# Reshaping a nanobody's grip on a SWIM-type domain, one edit at a time

The surface covered by this binder is mostly greasy, with polar features at its margins. A helix offers an acidic residue beside a leucine, a strand exposes backbone groups that can pair with another chain, and a loop adds a valine, a glycine and a cysteine. The target is a SWIM-type domain-containing protein from a Clostridiaceae bacterium. SWIM domains are generally known as small zinc-binding modules.

Target sequence: MILNIKLNEIQELATNGKAYAEGRQFFTDGYIREMIYDAAKKQYQARIYDPETGDAITTITVNKQGRPIHASCSCDDFKQFVGCCSHLVASMLLAESTEINPGKKKI

The binder is a nanobody, a single antibody domain that makes contact mainly through three loops, CDR1 to CDR3. Here, CDR2 covers most of the site.

Starting nanobody sequence: DVQLVESGGGLVQPGGSLRLSCAASESITDLDTMAWYRQGPGEQRELVAVIMRGNLLHYADSVKGRFTISRDNAKNMVYLLMSNLRPEDTAVYYCNRKRGEPWGQGTQVTVSS

This is the structural model for those sequences.
Amino acid sequence: MILNIKLNEIQELATNGKAYAEGRQFFTDGYIREMIYDAAKKQYQARIYDPETGDAITTITVNKQGRPIHASCSCDDFKQFVGCCSHLVASMLLAESTEINPGKKKI
Amino acid sequence: DVQLVESGGGLVQPGGSLRLSCAASESITDLDTMAWYRQGPGEQRELVAVIMRGNLLHYADSVKGRFTISRDNAKNMVYLLMSNLRPEDTAVYYCNRKRGEPWGQGTQVTVSS
């Protein structure tokens, strides 16, 4: 499963430029420790290592076309500020660039 | 500044439903991120639901599965459909957008038997 989203859309969904930049850093540095696609829920689930806040858990639910329709993160920034946090940015970047096999754990 | 006016609140029994409306004074587009917040008695304002570009949605855990955010850009409206209401949902509800606008007066929702 590949997330159906454009890179400029991910940048615009981020809370701000800092969230986008940090999300790209998590993606490029390999801090996404696990990602699975749960086909029954149509949902990506990921664990991101964040040295400042501890592990964050992201979920991204998609429609039949693979477009994101719901997103969530366990981190305090996501609960406090409107927009996609750095963890969701990183998760979207990985899910957009890499096929994730359904029903299996791990990247 | 965009003015935002909330309406549709009221008194409802537990398990009931309400639809809140947020009217914007000028165009909102599918590129805007819009949100509903609520503030209960003696509490800080908390985020309830968000609709982002491309209609990407987020809900607070306390309302997930019960509330639905939507928008109608042609009418400059954002909605919050609330189902299976609980006494804990009692609050003044406000809408706003990501870049921030002056807060409106909100609309009171009271859930009581």

Residues are numbered sequentially along each chain as shown. All structures and outcomes here are computed, not measured: they are what a structure prediction model expects, and real binding may differ.

Each round made one edit to the working design, the best version so far. An edit was kept only if the prediction improved.

## Round 1: K98Y

K98 sits in the binder's CDR3. Its side chain hydrogen-bonded to the backbone of the target's A14 and T15, and also packed against T15 and V82. The edit put an aromatic tyrosine there.

Predicted affinity decreased sharply, so K98 stayed. The model gave no reliable placement for Y98, leaving its new contacts unknown. A likely reason is the loss of lysine's long, charged side chain, which suited the exposed backbone groups.

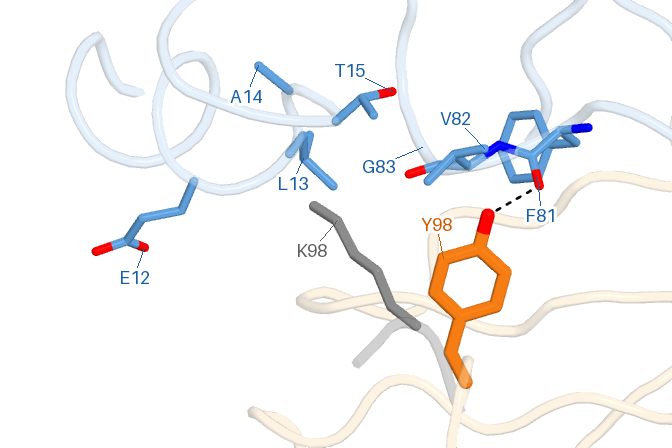
K98Y near the target's A14, T15 and V82, with the old side chain in gray, the new one in orange and target residues in blue. Throughout, dashed lines are the polar contacts of just the one model drawn; the text follows the consensus of the predictions, so the two can differ.

## Round 2: T33I

T33, in CDR1, packed against the target's V82. Isoleucine is larger and wholly greasy, which on paper might seem a match for valine.

The edit was predicted to be very harmful, and the working design kept T33. With no dependable pose for I33, the contacts do not explain the result. Greasy character near a valine was evidently not enough for the model.

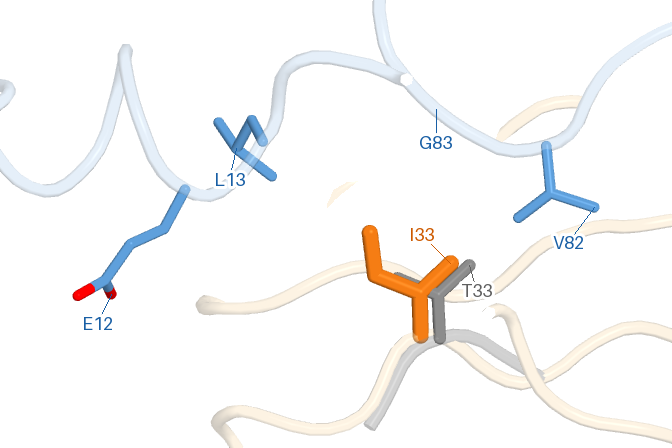
T33I beside the target's V82 and G83, with L13 and E12 nearby.

## Round 3: L56D

L56, in CDR2, lay in the greasy part of the site, touching the target's L13, P68, I69, H70 and A71. The edit replaced it with a shorter, negatively charged aspartate.

The modelled interaction became far weaker, and L56 was retained. D56 had no trustworthy position of its own. The probable cause is the cost of placing a charge where leucine had been surrounded by largely nonpolar neighbors.

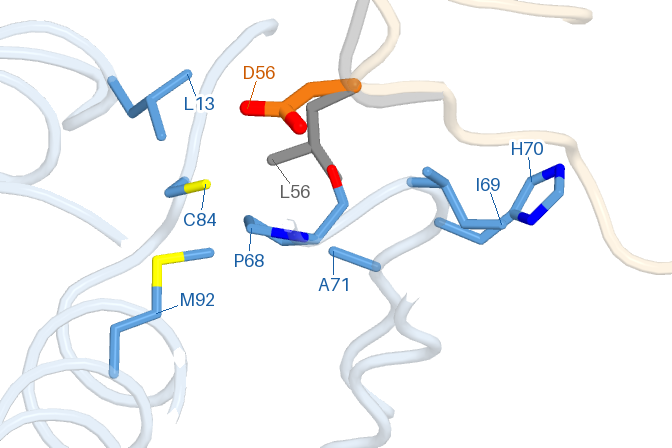
L56D, with the variant laid onto the earlier design's pose, near the target's L13, P68, I69, H70 and A71.

## Round 4: L57Y

L57 is the next CDR2 residue. Its backbone paired with the backbone of the target's I69 and A71, while its side chain packed on H70. Tyrosine kept a backbone capable of the same pairing but brought a much larger side chain.

Computed binding went down by a wide margin, so the edit was dropped. The placement of Y57 was too uncertain to show whether the pairing survived. The added bulk may have fitted poorly beside the strand.

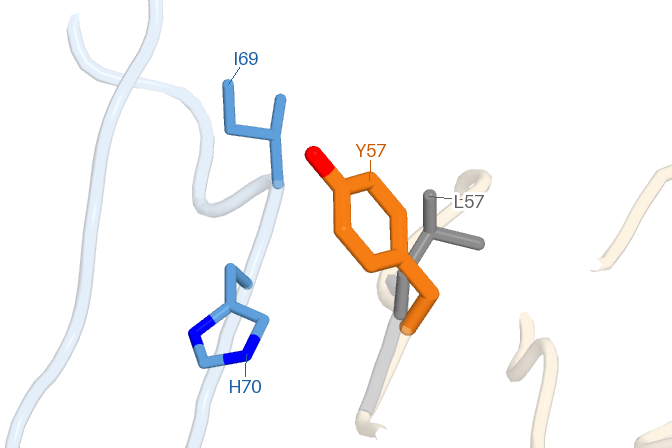
L57Y beside the target's I69 and H70.

## Round 5: M52R

M52, also in CDR2, packed on the target's L13, G83 and C84. Arginine is long too, but ends in a positive charge.

This was expected to be a much weaker binder, and M52 remained. No clear pose emerged for R52. Burying a charge against leucine, with no recorded acidic partner for it, is a plausible explanation.

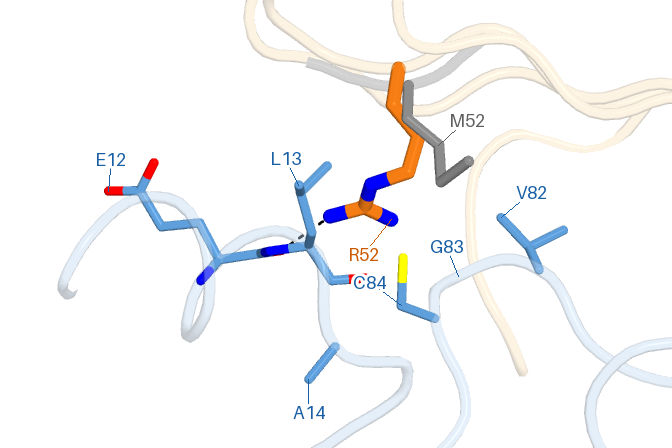
M52R near the target's L13, G83 and C84.

## Round 6: R53G

R53 follows in CDR2. It formed a salt bridge with the target's E12 and packed against the same residue. Glycine has no side chain with which to do either.

The prediction was plainly worse, though the drop was not among the largest, and R53 was kept. The location of G53 was itself uncertain. Losing the positive charge opposite E12 is the simplest likely reason.

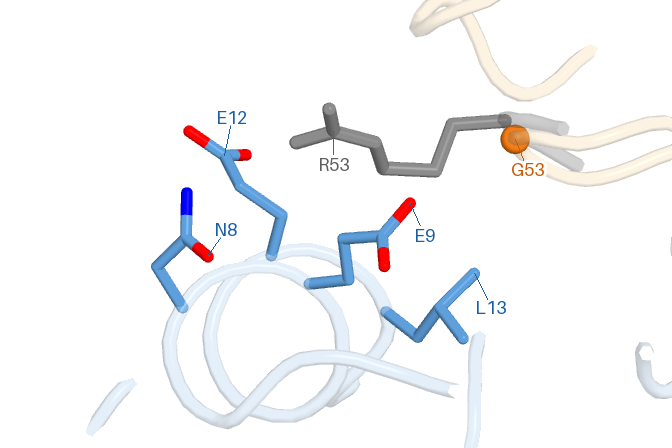
R53G near the target's E12 and L13, with N8 and E9 also drawn.

## Round 7: L57F

Position 57 came up again, still holding the leucine that paired with I69 and A71 through its backbone and packed on H70. Phenylalanine is aromatic like tyrosine, but lacks the hydroxyl group.

The edit was predicted to be strongly harmful, and L57 stayed in the working design. The model could not place F57 with confidence. Since neither aromatic was tolerated, size is a more likely problem than tyrosine's hydroxyl.

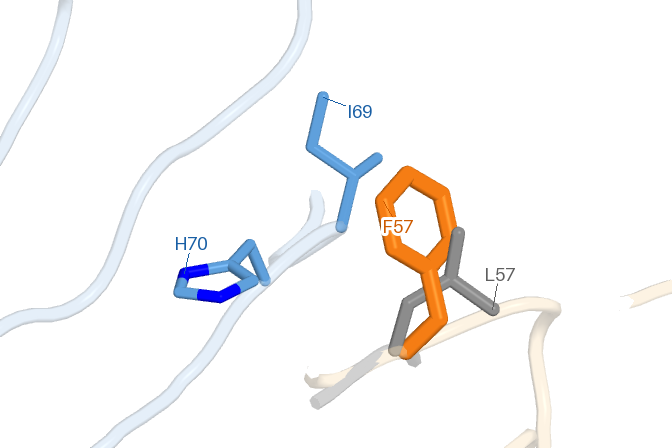
L57F beside the target's I69 and H70.

## Round 8: T33D

This edit returned to T33 and its packing on the target's V82, now introducing a negatively charged aspartate.

Computed binding went up greatly, and T33D joined the working design. D33 itself only grazed V82. Elsewhere, the binder's V50 now packed on V82, and K98's side chain exchanged its hydrogen bond to the backbone of T15 for one to the backbone of E12. These shifts accompany the gain, but do not establish its cause; D33's own contacts do not explain it.

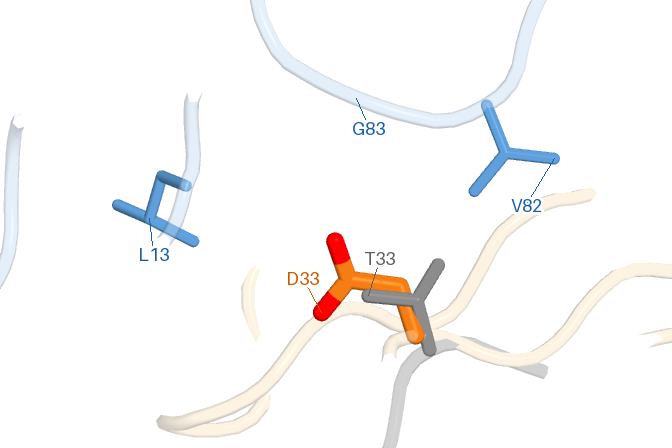
T33D near the target's V82, with L13 and G83.

## Round 9: H58I

H58, near the end of CDR2, used its side chain to hydrogen-bond to the backbone of the target's A71, and packed on F78. Isoleucine is greasy, with a short, branched side chain.

The modelled interaction weakened severely, so H58 was kept. I58 lacked a confident placement. One possibility is that its compact, branched shape could not reach across the surface as histidine had.

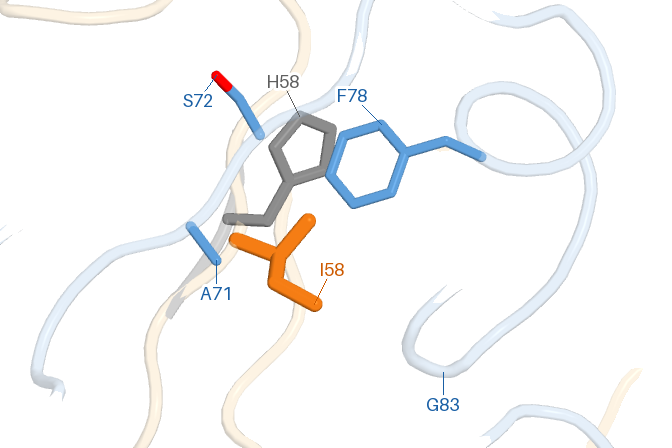
H58I near the target's A71, S72, F78 and G83.

## Round 10: L57N

L57 still paired with the backbone of I69 and A71 and packed on H70. Asparagine is closer to leucine in size than the aromatics are, but it is polar.

Predicted affinity fell heavily, and leucine was retained. This time the new contacts were visible: N57 preserved both backbone pairings and added a hydrogen bond to H70. What it lost was leucine's greasy packing, which may have mattered more than the polar contact gained.

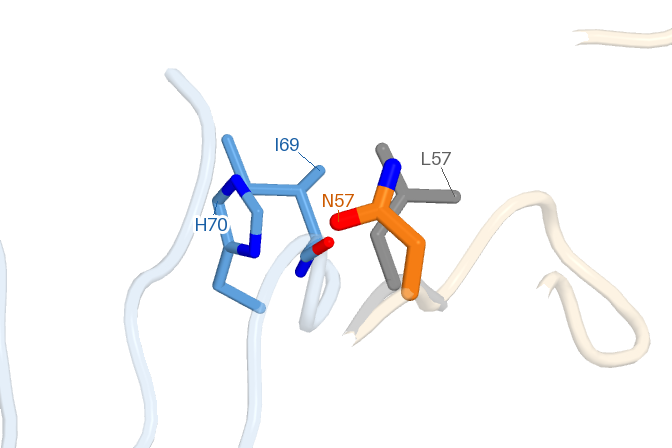
L57N beside the target's I69 and H70.

## Round 11: Y59S

Y59, at the edge of the CDR2 contact area, made only slight contact with the target's H70 in the working design. Serine is much smaller.

The edit was predicted to be harmless, with essentially no change, so it was not carried forward. S59 had no lasting contact with the target, while K98's hydrogen bond moved from the backbone of E12 back to that of T15. Tyrosine's marginal role is a likely reason so little changed.

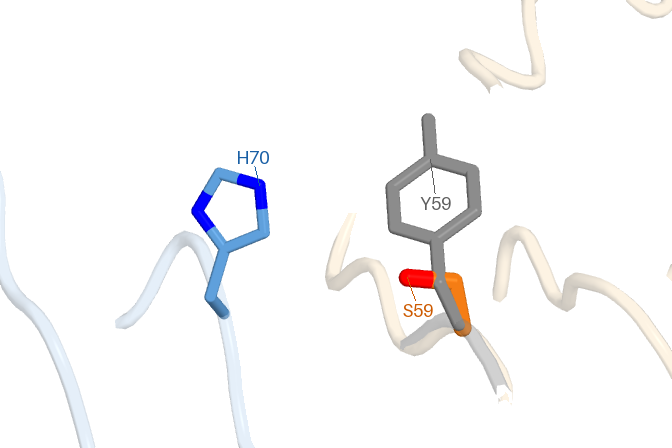
Y59S near the target's H70.

## Round 12: M52L

In the working design, M52 packed on the target's L13 and G83. Leucine is also greasy, but shorter and branched.

This was expected to be a stronger binder, by a clear but not dramatic amount, and M52L was adopted. L52 touched the same two residues, so the contact list does not explain the gain. A better fit of leucine's shape is possible.

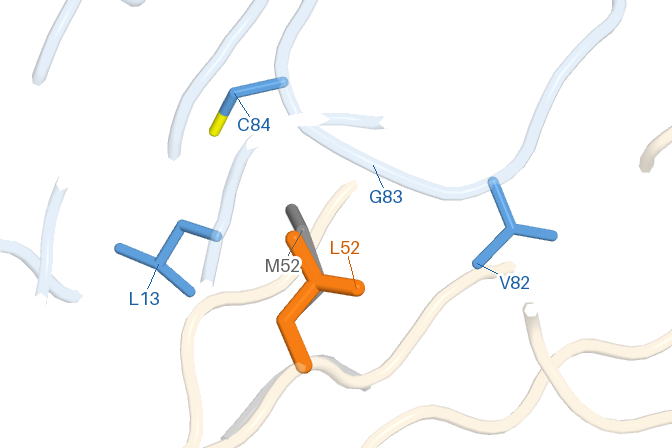
M52L near the target's L13 and G83, with V82 and C84.

## Round 13: L52R

The newly installed L52, packed on L13 and G83, was then exchanged for arginine.

Computed binding dropped steeply, and L52 stayed. R52 again had no well-defined pose. As with the earlier arginine at this position, a charge placed against a greasy surface is the likely difficulty.

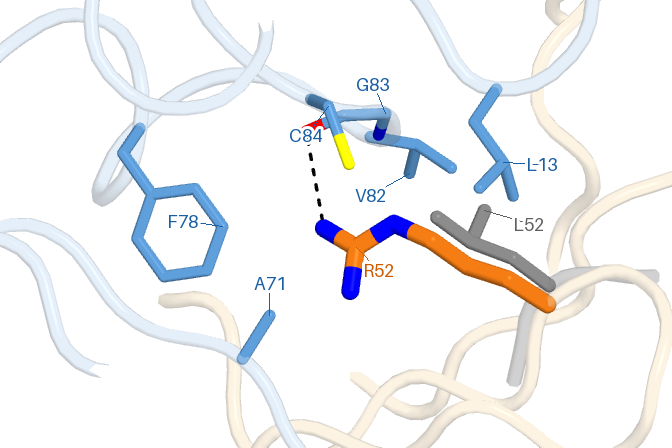
L52R near the target's L13 and G83, with F78 and C84 nearby.

## Round 14: R53K

R53 held its salt bridge with the target's E12. Lysine carries the same positive charge on a differently shaped side chain.

The model saw no meaningful difference, and the working design kept arginine. K53 also formed the salt bridge with E12, so the preserved charge pairing probably accounts for the neutral result.

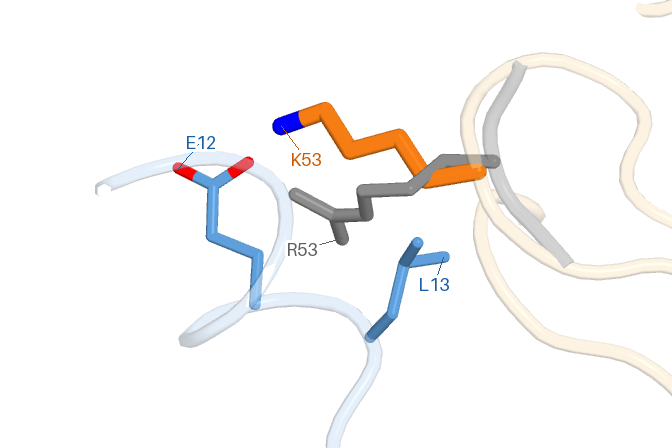
R53K beside the target's E12 and L13.

## Round 15: N55I

N55, in CDR2, made only faint contact with the target's I69. Isoleucine offered a greasier side chain.

The edit was predicted to be very harmful, and N55 remained. I55 did gain packing on L13, P68 and H70, but the whole binder shifted. L56 lost its contacts with L13 and P68 while its backbone paired with I69 and A71; L52 lost G83, and L47 gained V82. Perhaps I55 competed for the greasy surface that L56 had occupied.

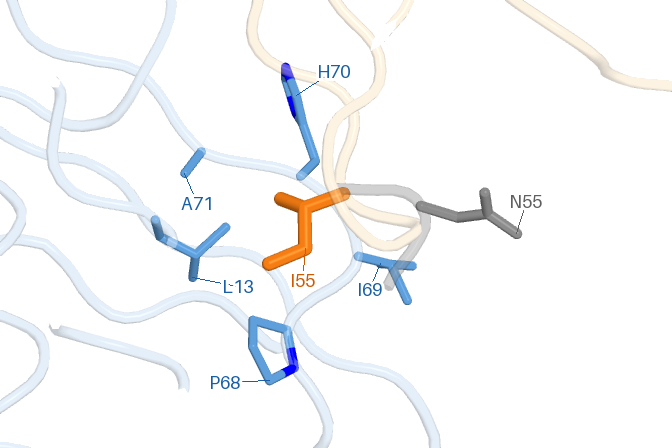
N55I near the target's L13, P68, I69 and H70.

## Round 16: H58M

H58 still hydrogen-bonded to the backbone of A71 and packed on F78. Methionine gives up that polar group for a long, flexible, greasy chain.

Predicted affinity increased greatly, and H58M entered the working design. M58 packed on A71, F78, G83 and C84, a broader set than histidine had reached. K98's hydrogen bond also moved from the backbone of E12 to that of T15. The wider greasy contact is the likely source of the gain.

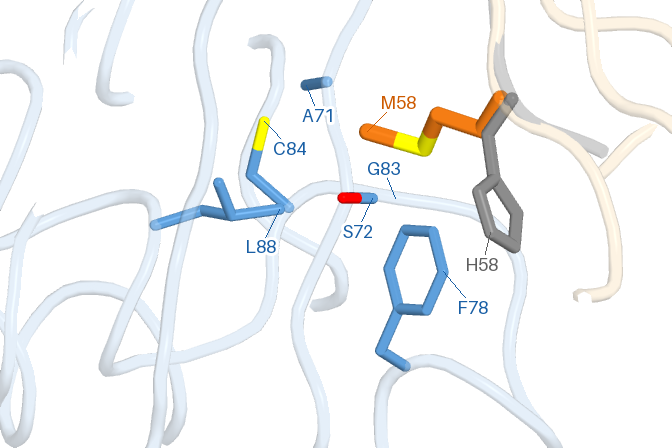
H58M near the target's A71, F78, G83 and C84.

## The final design

The best design carries T33D, M52L and H58M. It is predicted to bind far more strongly than the starting nanobody, with a confidently modelled interface.

Final nanobody sequence: DVQLVESGGGLVQPGGSLRLSCAASESITDLDDMAWYRQGPGEQRELVAVILRGNLLMYADSVKGRFTISRDNAKNMVYLLMSNLRPEDTAVYYCNRKRGEPWGQGTQVTVSS

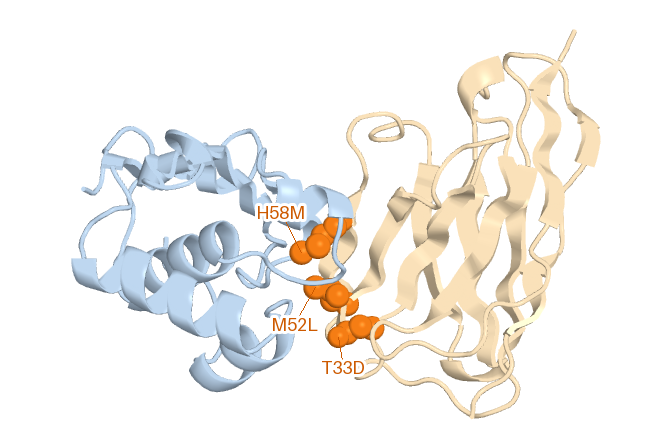
The whole complex, with the target in pale blue, the binder in pale orange and the side chains changed from the start as orange spheres.

## What this target wants from a binder

The predictions favor a greasy CDR2 with charge kept to its margins. Position 52 should be nonpolar against L13 and G83: leucine was preferred to methionine, and arginine failed with either as the starting point. Leucine at 56 suits the surface formed by L13, P68, I69, H70 and A71, where aspartate did poorly. Leucine is also favored at 57, where backbone pairing with I69 and A71 was not enough to rescue asparagine, and both larger aromatics failed.

At 58, a long, flexible, greasy side chain is favored across A71, F78, G83 and C84. Isoleucine's failure there warns that greasiness alone is insufficient. Position 53 calls for a positive charge facing E12, with arginine and lysine about equal. Lysine at 98 is favored for reaching the backbone near A14 and T15, though tyrosine was its only tested replacement.

Aspartate is strongly preferred at 33, for reasons the contacts leave open, while isoleucine there is best avoided. So is isoleucine at 55, where extra packing came with a shifted pose. Position 59 appears more forgiving, judging by its one serine test. Across the site, the model rewards contacts that fit together, not simply more of them.